Q: Which surface does this minibinder cover on its target, an MmcQ/YjbR family DNA-binding protein from Bacillales?

Target sequence: MVHEQISSIESLKMVAAVRELAMRLPEVTEQVDAFGHTSFRVNDKPFVILGEGGTEGPSFSVKVLKTTQEILLAQEHFYKTPYIGHHGWVSILDKNVTSYDEIEDYIREGYMCAAPKRLVKQLQHLP

Starting binder: SLMTFDELIAEMGKAETEAEVVRAHDRIIAENGARMSDDQKEEAAIKLFIFVERAKRKQAAAQ

Predicted starting complex, target first:
Amino acid sequence: MVHEQISSIESLKMVAAVRELAMRLPEVTEQVDAFGHTSFRVNDKPFVILGEGGTEGPSFSVKVLKTTQEILLAQEHFYKTPYIGHHGWVSILDKNVTSYDEIEDYIREGYMCAAPKRLVKQLQHLP
Amino acid sequence: SLMTFDELIAEMGKAETEAEVVRAHDRIIAENGARMSDDQKEEAAIKLFIFVERAKRKQAAAQ
């Protein structure tokens, strides 16, 4: 029996951290579909996807502004999310995440991209 | 009769290989795209991404 214990541990930490950060934002819901895939949504629009991973392990994916996407894709560990990158999605493997403060920034930007205008306006007026 | 969006996604999820998932997605868009919203098309693309990852994992595990 082959166990992927290290990958599993990293994935559990990532899911817990992302859930805590995303669920602080107004009207965010967590969806776990019938296949076990987790996304975080506002107004039923996804802005974060936690991937099972292909052959390289689990990933964190977020929808960001195109200008942010260009900046992130210039960095070593971020890559254009397959099939949805043209919608502004970028990915990083969980094992390559070194800063949850940085991840929080991307989660907030993804939320602002997905949220209805009233929620965006509400957050922009907070300090 | 016409399949619901959820039924279309379920059919895509039956594919075993990356190539089969891509073909299933492209057929869904070709046959149903005119009646799908932009949000549904993006959701279908998200499922394409996820199901391709799963197919690659299954293929790697079989080797």
């Amino acid at each position: 029996m082959v166990h992927e214990q290290i990958s599993s541990i990293e994935s559990l930490k990532m899911v817990a951290a992302v859930r805590e950060l995303a669920m602080r934002l107004p009207e965010v819901t967590e969806q776990v579909d019938a296949f076990g895939h987790t996304s975080f949504r506002v107004n039923d629009k996804p802005f974060v996807i936690l991937g099972e991973g292909g052959t390289e392990g689990p990933s964190f994916s977020v929808k960001v502004l195109k200008t942010t996407q260009e900046i992130l894709l210039a960095q070593e560990h971020f890559y254009k999310t397959p099939y949805i990158g043209h919608h502004g999605w970028v990915s990083i493997l969980d094992k390559n995440v070194t800063s949850y403060d940085e991840i929080e920034d991307y989660i907030r930007e993804g939320y602002m991209c997905a949220a209805p205008k009233r929620l965006v306006k509400q957050l922009q007026h907070l300090p | 009769s016409l399949m619901t969006f959820d039924e279309l996604i379920a059919e895509m999820g039956k594919a075993e290989t990356e190539a089969e998932v891509v073909r299933a997605h492209d057929r869904i868009i070709a046959e149903n795209g005119a009646r799908m919203s932009d949000d549904q098309k993006e959701e279908a693309a998200i499922k394409l991404f996820i199901f391709v990852e799963r197919a690659k994992r299954k293929q790697a595990a079989a080797q």

A: It covers several strands and their neighbouring loops, mainly with its third helix. The target offers a hydrophobic patch around Ile49, Tyr83 and Ile84, charged side chains including Arg41 and Lys63, and a loop containing Gly53 and Gly54. All structures and binding outcomes discussed here are computed predictions, not measurements.

Q: With the starting binder as parent, what comes of leucine 2 to asparagine, valine 22 to alanine and glutamate 31 to glutamine?

A: The mutant ranks lower, so the parent stays. It cannot be placed reliably on the target. Of the original residues, only Val22 reaches the target, grazing its Tyr83, so the contacts explain little.

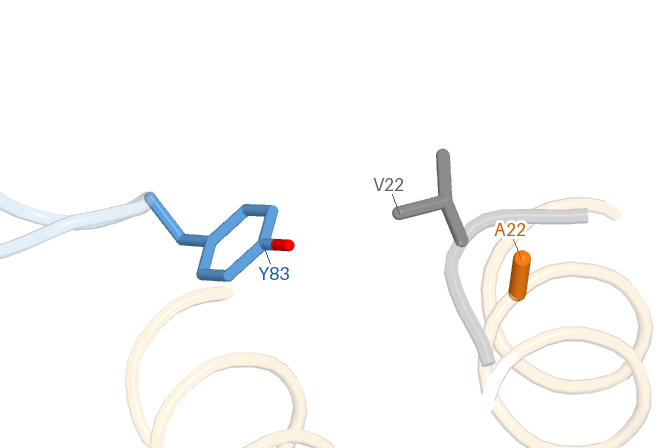
Valine 22 to alanine near target Tyr83, with the old side chain gray, the new one orange and the target blue. The close-ups each come from a single predicted structure, whose polar contacts are dashed; the discussion ignores those that don't recur across predictions.

Q: What about aspartate 39 to arginine with arginine 54 to tyrosine?

A: This ranks higher and becomes the parent. Where Asp39 only brushes target Lys45, Arg39 rests against it and hydrogen-bonds to the backbone of target Asn43. Tyr54 lies on target Phe35, as the arginine does, possibly adding favourable ring packing. Either substitution could be responsible.

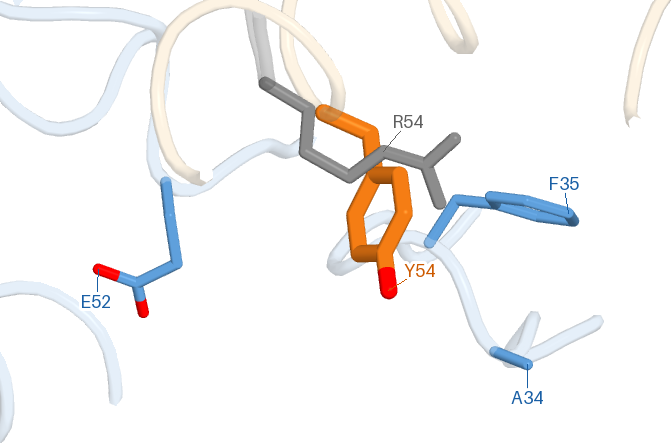
Arginine 54 to tyrosine, with target Ala34, Phe35 and Glu52.

Q: And glutamate 42 to arginine, leucine 48 to valine and phenylalanine 49 to leucine?

A: That mutant ranks far lower, with no dependable binding arrangement. The parent's Glu42 forms a salt bridge with target Lys63 and a hydrogen bond with target Trp89, so a positive charge probably suits this site poorly. The other substitutions shrink side chains that cover target Tyr83.

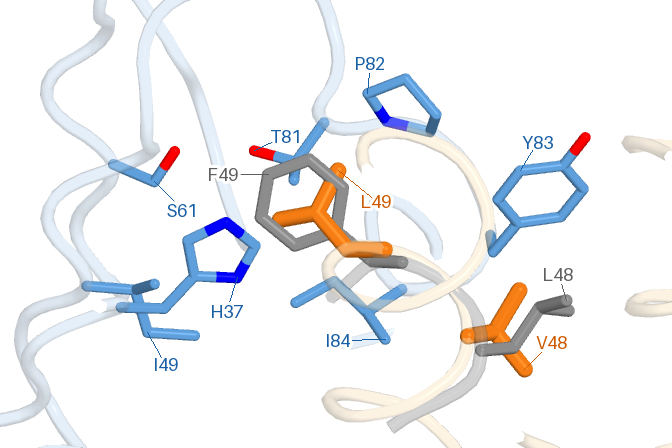
Phenylalanine 49 to leucine and leucine 48 to valine, with target Thr81, Pro82 and Tyr83.

Q: How do alanine 10 to arginine, arginine 39 to aspartate and isoleucine 50 to leucine fare?

A: Together they rank higher, and all pass into the parent. The restored Asp39 pairs with the opposite charge of target Lys45. Leu50 keeps target His37 and exchanges target Phe35 for Ile49, perhaps because its different branching fits the hydrophobic patch. Arg10 gains only a glancing touch on target Phe35.

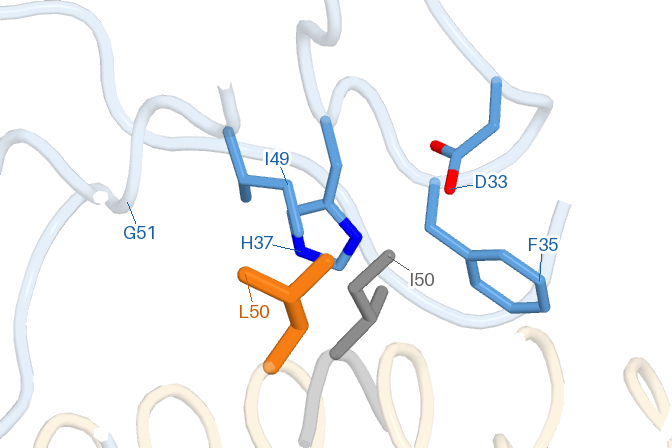
Isoleucine 50 to leucine, with target Phe35, His37 and Ile49.

Q: What follows from lysine 14 to isoleucine, alanine 15 to threonine and tyrosine 54 to aspartate?

A: The result ranks lower. Binder positions 14 and 15 have no lasting contact either way. Tyr54 now leans on target His3, whereas Asp54 meets target Phe35, and binder Phe51 loses target His3 and His37. The tyrosine may help organize this edge of the interface.

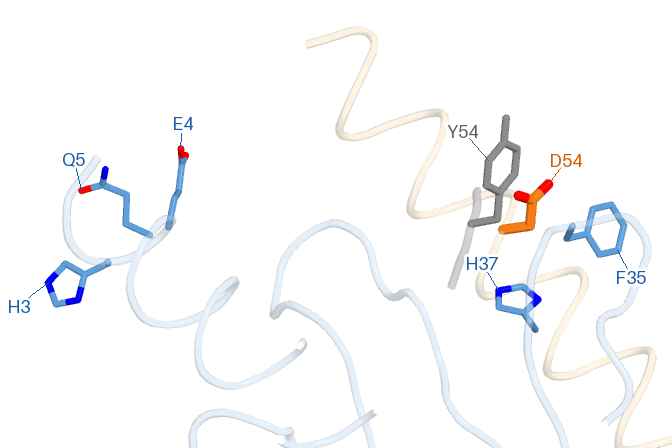
Tyrosine 54 to aspartate, with target His3, Phe35 and His37.

Q: What about aspartate 39 to glutamate and lysine 47 to arginine?

A: Although both charges are preserved, the mutant ranks far lower. Glu39 loses the salt bridge to target Lys45. Arg47 keeps the one to target Asp33 but sits near the positive target Arg41. Side-chain reach seems to matter alongside charge.

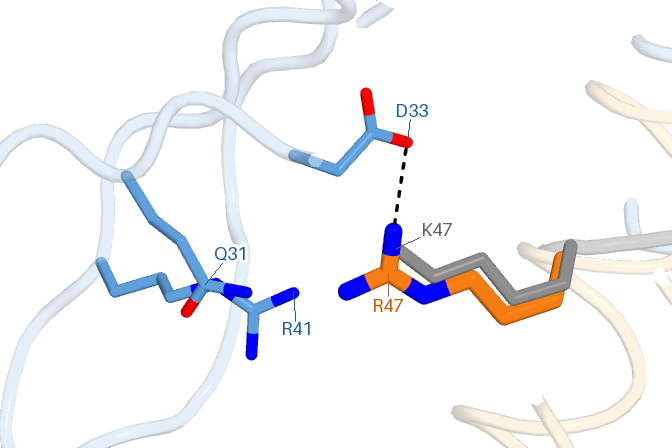
Lysine 47 to arginine, with target Asp33 and Arg41.

Q: And valine 22 to alanine, glutamate 43 to glutamine and tyrosine 54 to glutamine?

A: This one ranks lower. Ala22 falls short of target Tyr83, which valine contacts. Gln43 reduces the salt bridge with target Arg41 to a hydrogen bond, and Gln54 gives up target His3. Any of these losses could contribute.

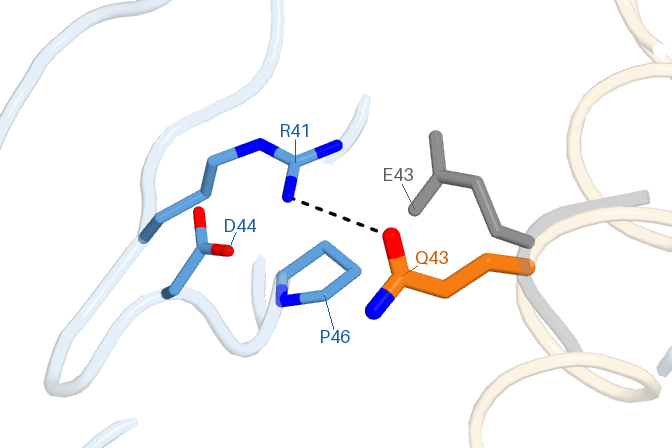
Glutamate 43 to glutamine, with target Arg41 and Pro46.

Q: How does a mutant with aspartate 39 to tyrosine, phenylalanine 49 to leucine and leucine 50 to tyrosine compare?

A: It ranks far lower, and the binder shifts. Tyr39 touches target Lys45 without the charge pairing, while Leu49 leaves target Thr81 and Pro82 for Tyr83. Tyr50 keeps the leucine's partners and also meets target Asp33, so its bulk may encourage the shift.

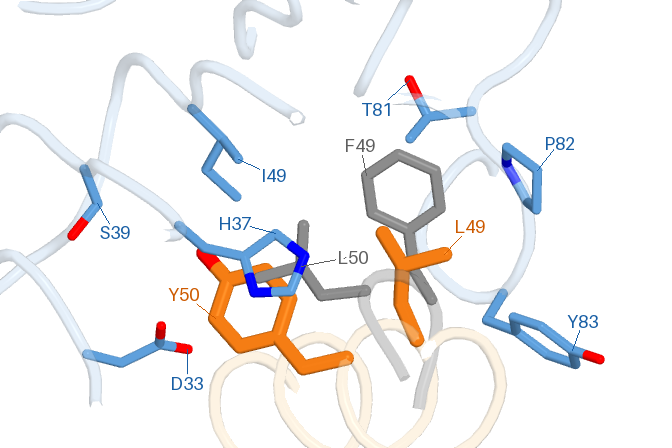
Leucine 50 to tyrosine and phenylalanine 49 to leucine, with target Asp33, His37, Ile49 and Tyr83.

Q: What comes of leucine 2 to proline, arginine 23 to alanine and phenylalanine 49 to tryptophan?

A: The combination ranks higher and is the new parent. Trp49 retains target Thr81 and Pro82 and spreads onto target Ile49, Tyr83 and Ile84. Its larger ring plausibly fills the patch more completely. Binder positions 2 and 23 stay off the interface, though their effects cannot be separated out.

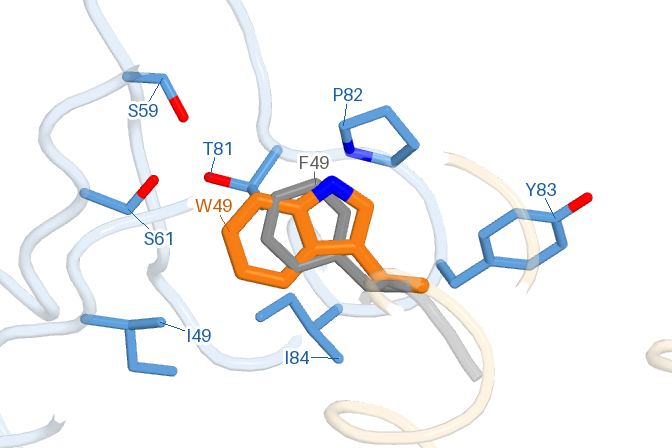
Phenylalanine 49 to tryptophan, with target Ile49, Thr81, Pro82, Tyr83 and Ile84.

Q: And aspartate 39 to glutamine, glutamate 42 to serine and glutamate 53 to tyrosine?

A: These rank far lower, leaving the binder's placement uncertain. In the parent, Asp39 meets target Lys45, Glu42 pairs with target Lys63, and Glu53 hydrogen-bonds to the backbone of target Gly54. Removing these acids together probably strips away polar anchors along the helix.

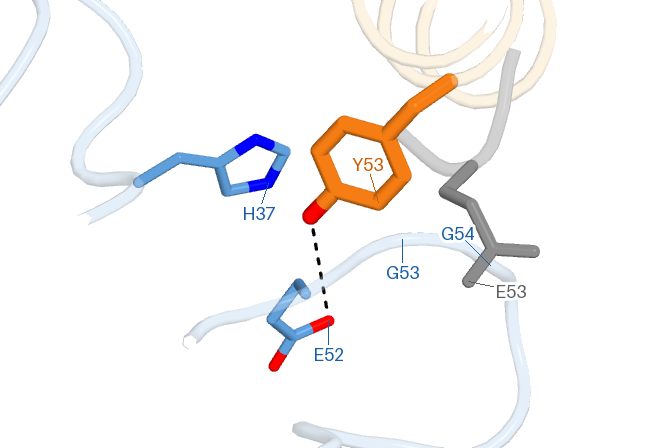
Glutamate 53 to tyrosine, with target His37, Gly53 and Gly54.

Q: What about leucine 48 to tyrosine, glutamate 53 to aspartate and arginine 57 to glutamate?

A: The mutant ranks far lower and yields no trustworthy complex. The parent's Leu48 sits against target Tyr83, while its Glu53 and Arg57 line the target's glycine loop. A shorter acid might miss the backbone there, and Glu57 might repel target Glu52, but both ideas are conjecture.

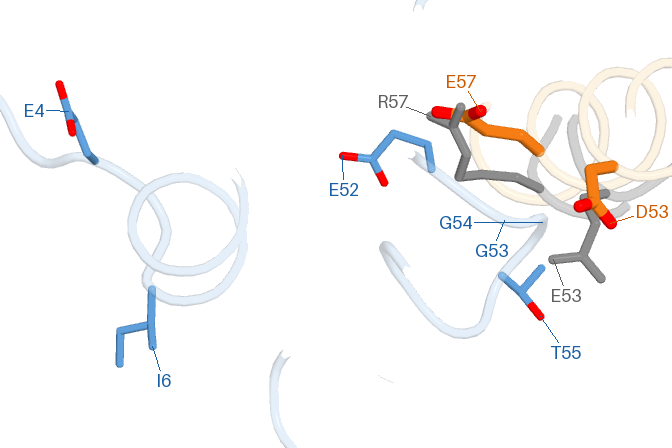
Arginine 57 to glutamate and glutamate 53 to aspartate, with target Glu52, Gly53 and Gly54.

Q: How do lysine 14 to methionine, tyrosine 54 to phenylalanine and arginine 57 to proline fare?

A: They rank far lower. Phe54 moves from target His3 to target His37 and the glycine loop, Met14 loses a faint touch on target Met1, and Pro57 loses target Gly54. Proline lacks a backbone amide hydrogen, so it may also disturb the binding helix.

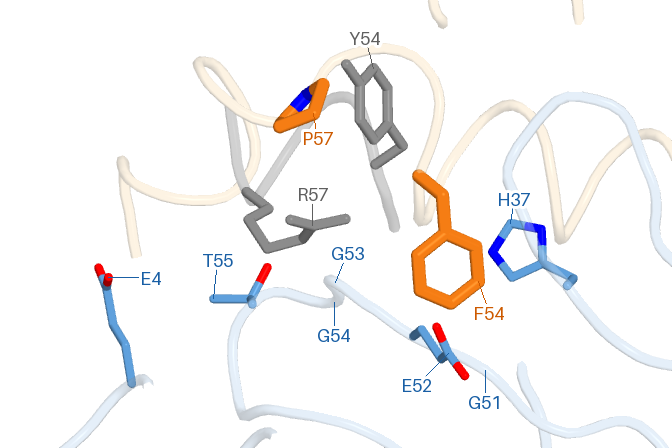
Tyrosine 54 to phenylalanine and arginine 57 to proline, with target His37, Glu52 and Gly54.

Q: And lysine 14 to asparagine, leucine 48 to serine and arginine 57 to leucine?

A: This set also ranks far lower. Leu57 still contacts target Gly54, and Asn14 loses only the brush with target Met1. Small, polar Ser48 hardly reaches target Tyr83, making the loss of leucine's cover over that ring a plausible cause.

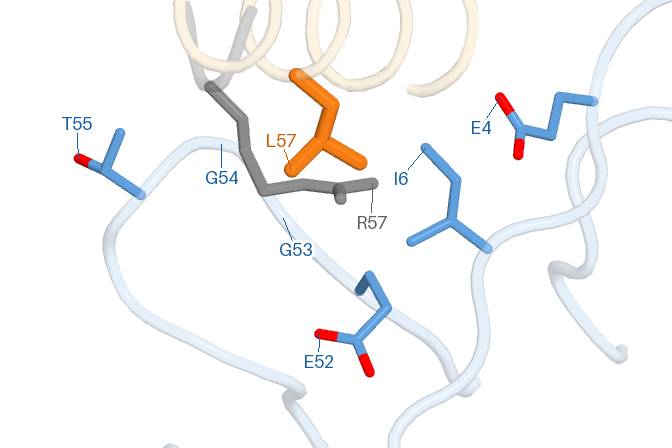
Arginine 57 to leucine, with target Glu52, Gly54 and Thr55.

Q: What happens with alanine 23 to arginine and tyrosine 54 to arginine?

A: The mutant ranks far lower, even though both are starting residues. The binder docks differently, with Arg54 against target Asp105 in place of the tyrosine's contact with target His3. Binder position 23 stays clear of the target, which hints that losing the tyrosine matters more.

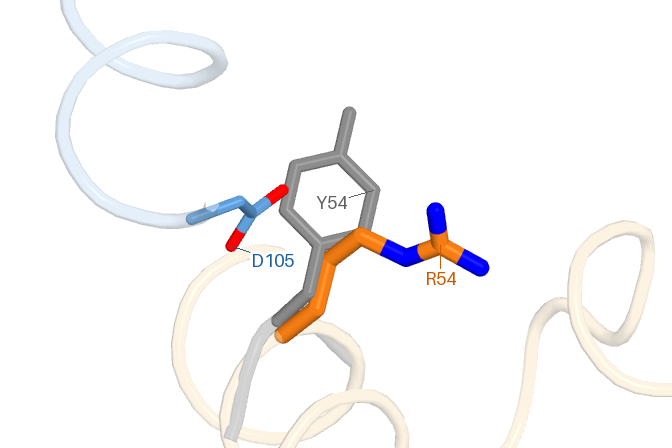
Tyrosine 54 to arginine near target Asp105, with the old binder laid onto the new pose.

Q: What about leucine 48 to isoleucine and alanine 60 to threonine?

A: That pair ranks far lower. Binder residue 48 still rests on target Tyr83, and residue 60 still skims target Thr55. The contacts do not explain the drop.

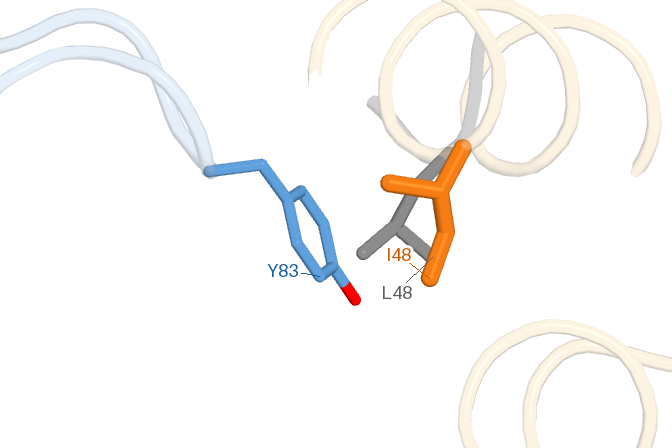
Leucine 48 to isoleucine, with target Tyr83.

Q: And glutamate 18 to arginine with tyrosine 54 to isoleucine?

A: Again the mutant ranks far lower. Arg18 loses a marginal contact with target Tyr83, and Ile54 meets target Phe35 instead of His3. Binder Glu53 and Arg57 also lose packing against the glycine loop, suggesting that this end of the helix sits less snugly.

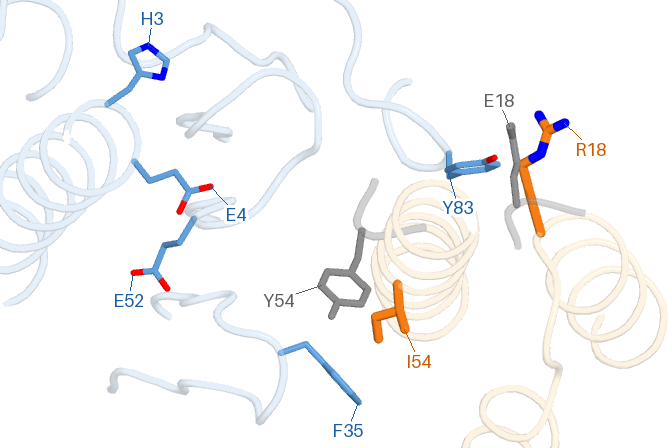
Tyrosine 54 to isoleucine and glutamate 18 to arginine, with target His3, Phe35 and Tyr83.

Q: How do isoleucine 9 to valine, isoleucine 46 to leucine and lysine 56 to threonine compare?

A: They rank far lower than the parent. Leu46 keeps target Ile49 and Ile84 but trades target Trp89 for Pro46, while binder Leu50 loses target Ile49. Shape may therefore matter here. Thr56 drops a light touch on target Thr55, and binder position 9 remains outside the interface.

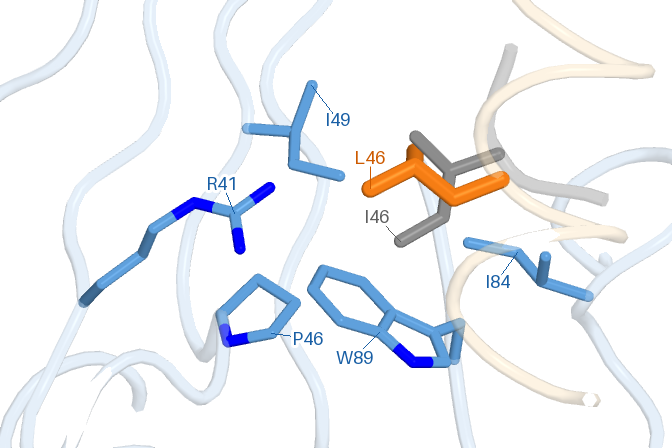
Isoleucine 46 to leucine, with target Pro46, Ile49, Ile84 and Trp89.

Q: What comes of isoleucine 46 to threonine and tryptophan 49 to serine?

A: The result ranks far lower. Ser49 hydrogen-bonds to the backbone of target Pro82 but surrenders most of the tryptophan's packing. Binder residues 46 and 42 both lose target Trp89. The new hydrogen bond apparently cannot replace so much hydrophobic cover.

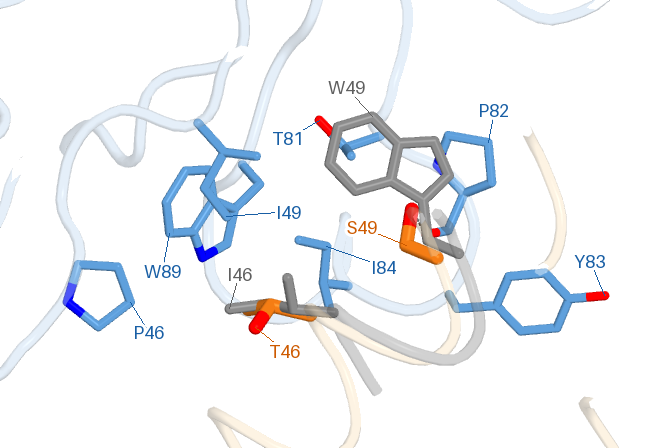
Tryptophan 49 to serine and isoleucine 46 to threonine, with target Pro82, Ile84 and Trp89.

Q: And lysine 47 to asparagine with tryptophan 49 to methionine?

A: This mutant ranks lower. Asn47 removes a positive charge that now lies near target Arg41, and Met49 keeps the tryptophan's partners except target Pro82. A flexible hydrophobic chain may only partly replace the broad, rigid ring.

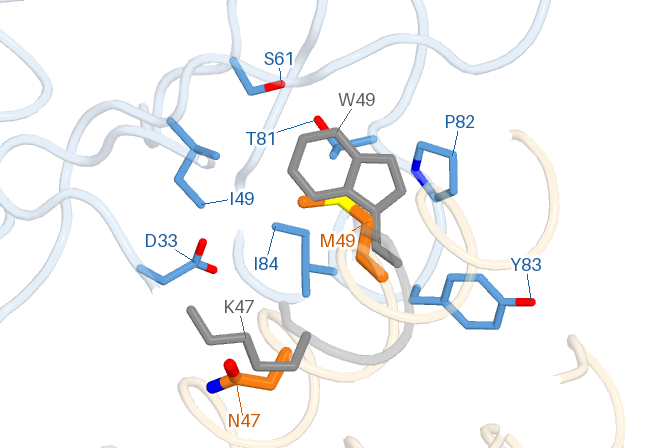
Tryptophan 49 to methionine and lysine 47 to asparagine, with target Asp33, Ile49, Pro82 and Tyr83.

Q: Which design comes out best overall?

A: The parent that introduces Trp49, which ranks far higher than the start and has a confidently predicted interface. It carries leucine 2 to proline, alanine 10 to arginine, arginine 23 to alanine, phenylalanine 49 to tryptophan, isoleucine 50 to leucine and arginine 54 to tyrosine.

Its sequence: SPMTFDELIREMGKAETEAEVVAAHDRIIAENGARMSDDQKEEAAIKLWLFVEYAKRKQAAAQ

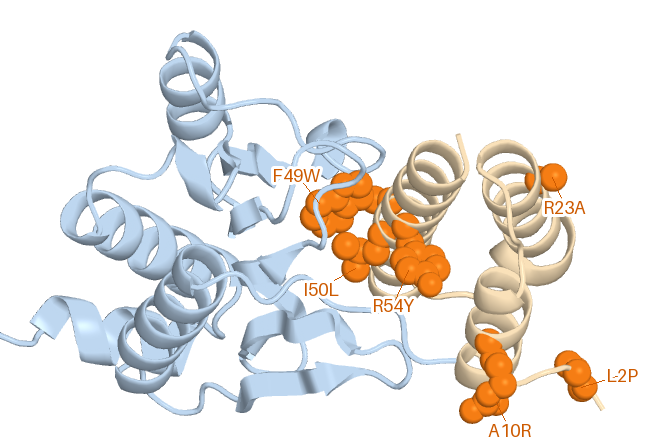
The whole final complex, with the target pale blue, the binder pale orange and side chains that differ from the start as orange spheres.

Q: What does this target want from a binder?

A: The predictions favor a helix with a closely fitted hydrophobic centre: a broad aromatic at position 49 over the target's Thr81 to Ile84 loop, isoleucine at 46 against target Ile84 and Trp89, leucine at 48 on target Tyr83, and leucine at 50 against target His37 and Ile49.

Around that centre, they favor acids at binder positions 39, 42 and 43, facing target Lys45, Lys63 and Arg41 respectively. Further along, binder Glu53 and Arg57 meet the glycine loop, and binder Tyr54 meets target His3.

They disfavor small or polar residues in the centre, loss of the acid at 42, and proline within the binding helix. Even conservative exchanges at 46 and 48 appear in mutants that rank far lower. Because every mutant combines substitutions, each preference for a single position remains an inference.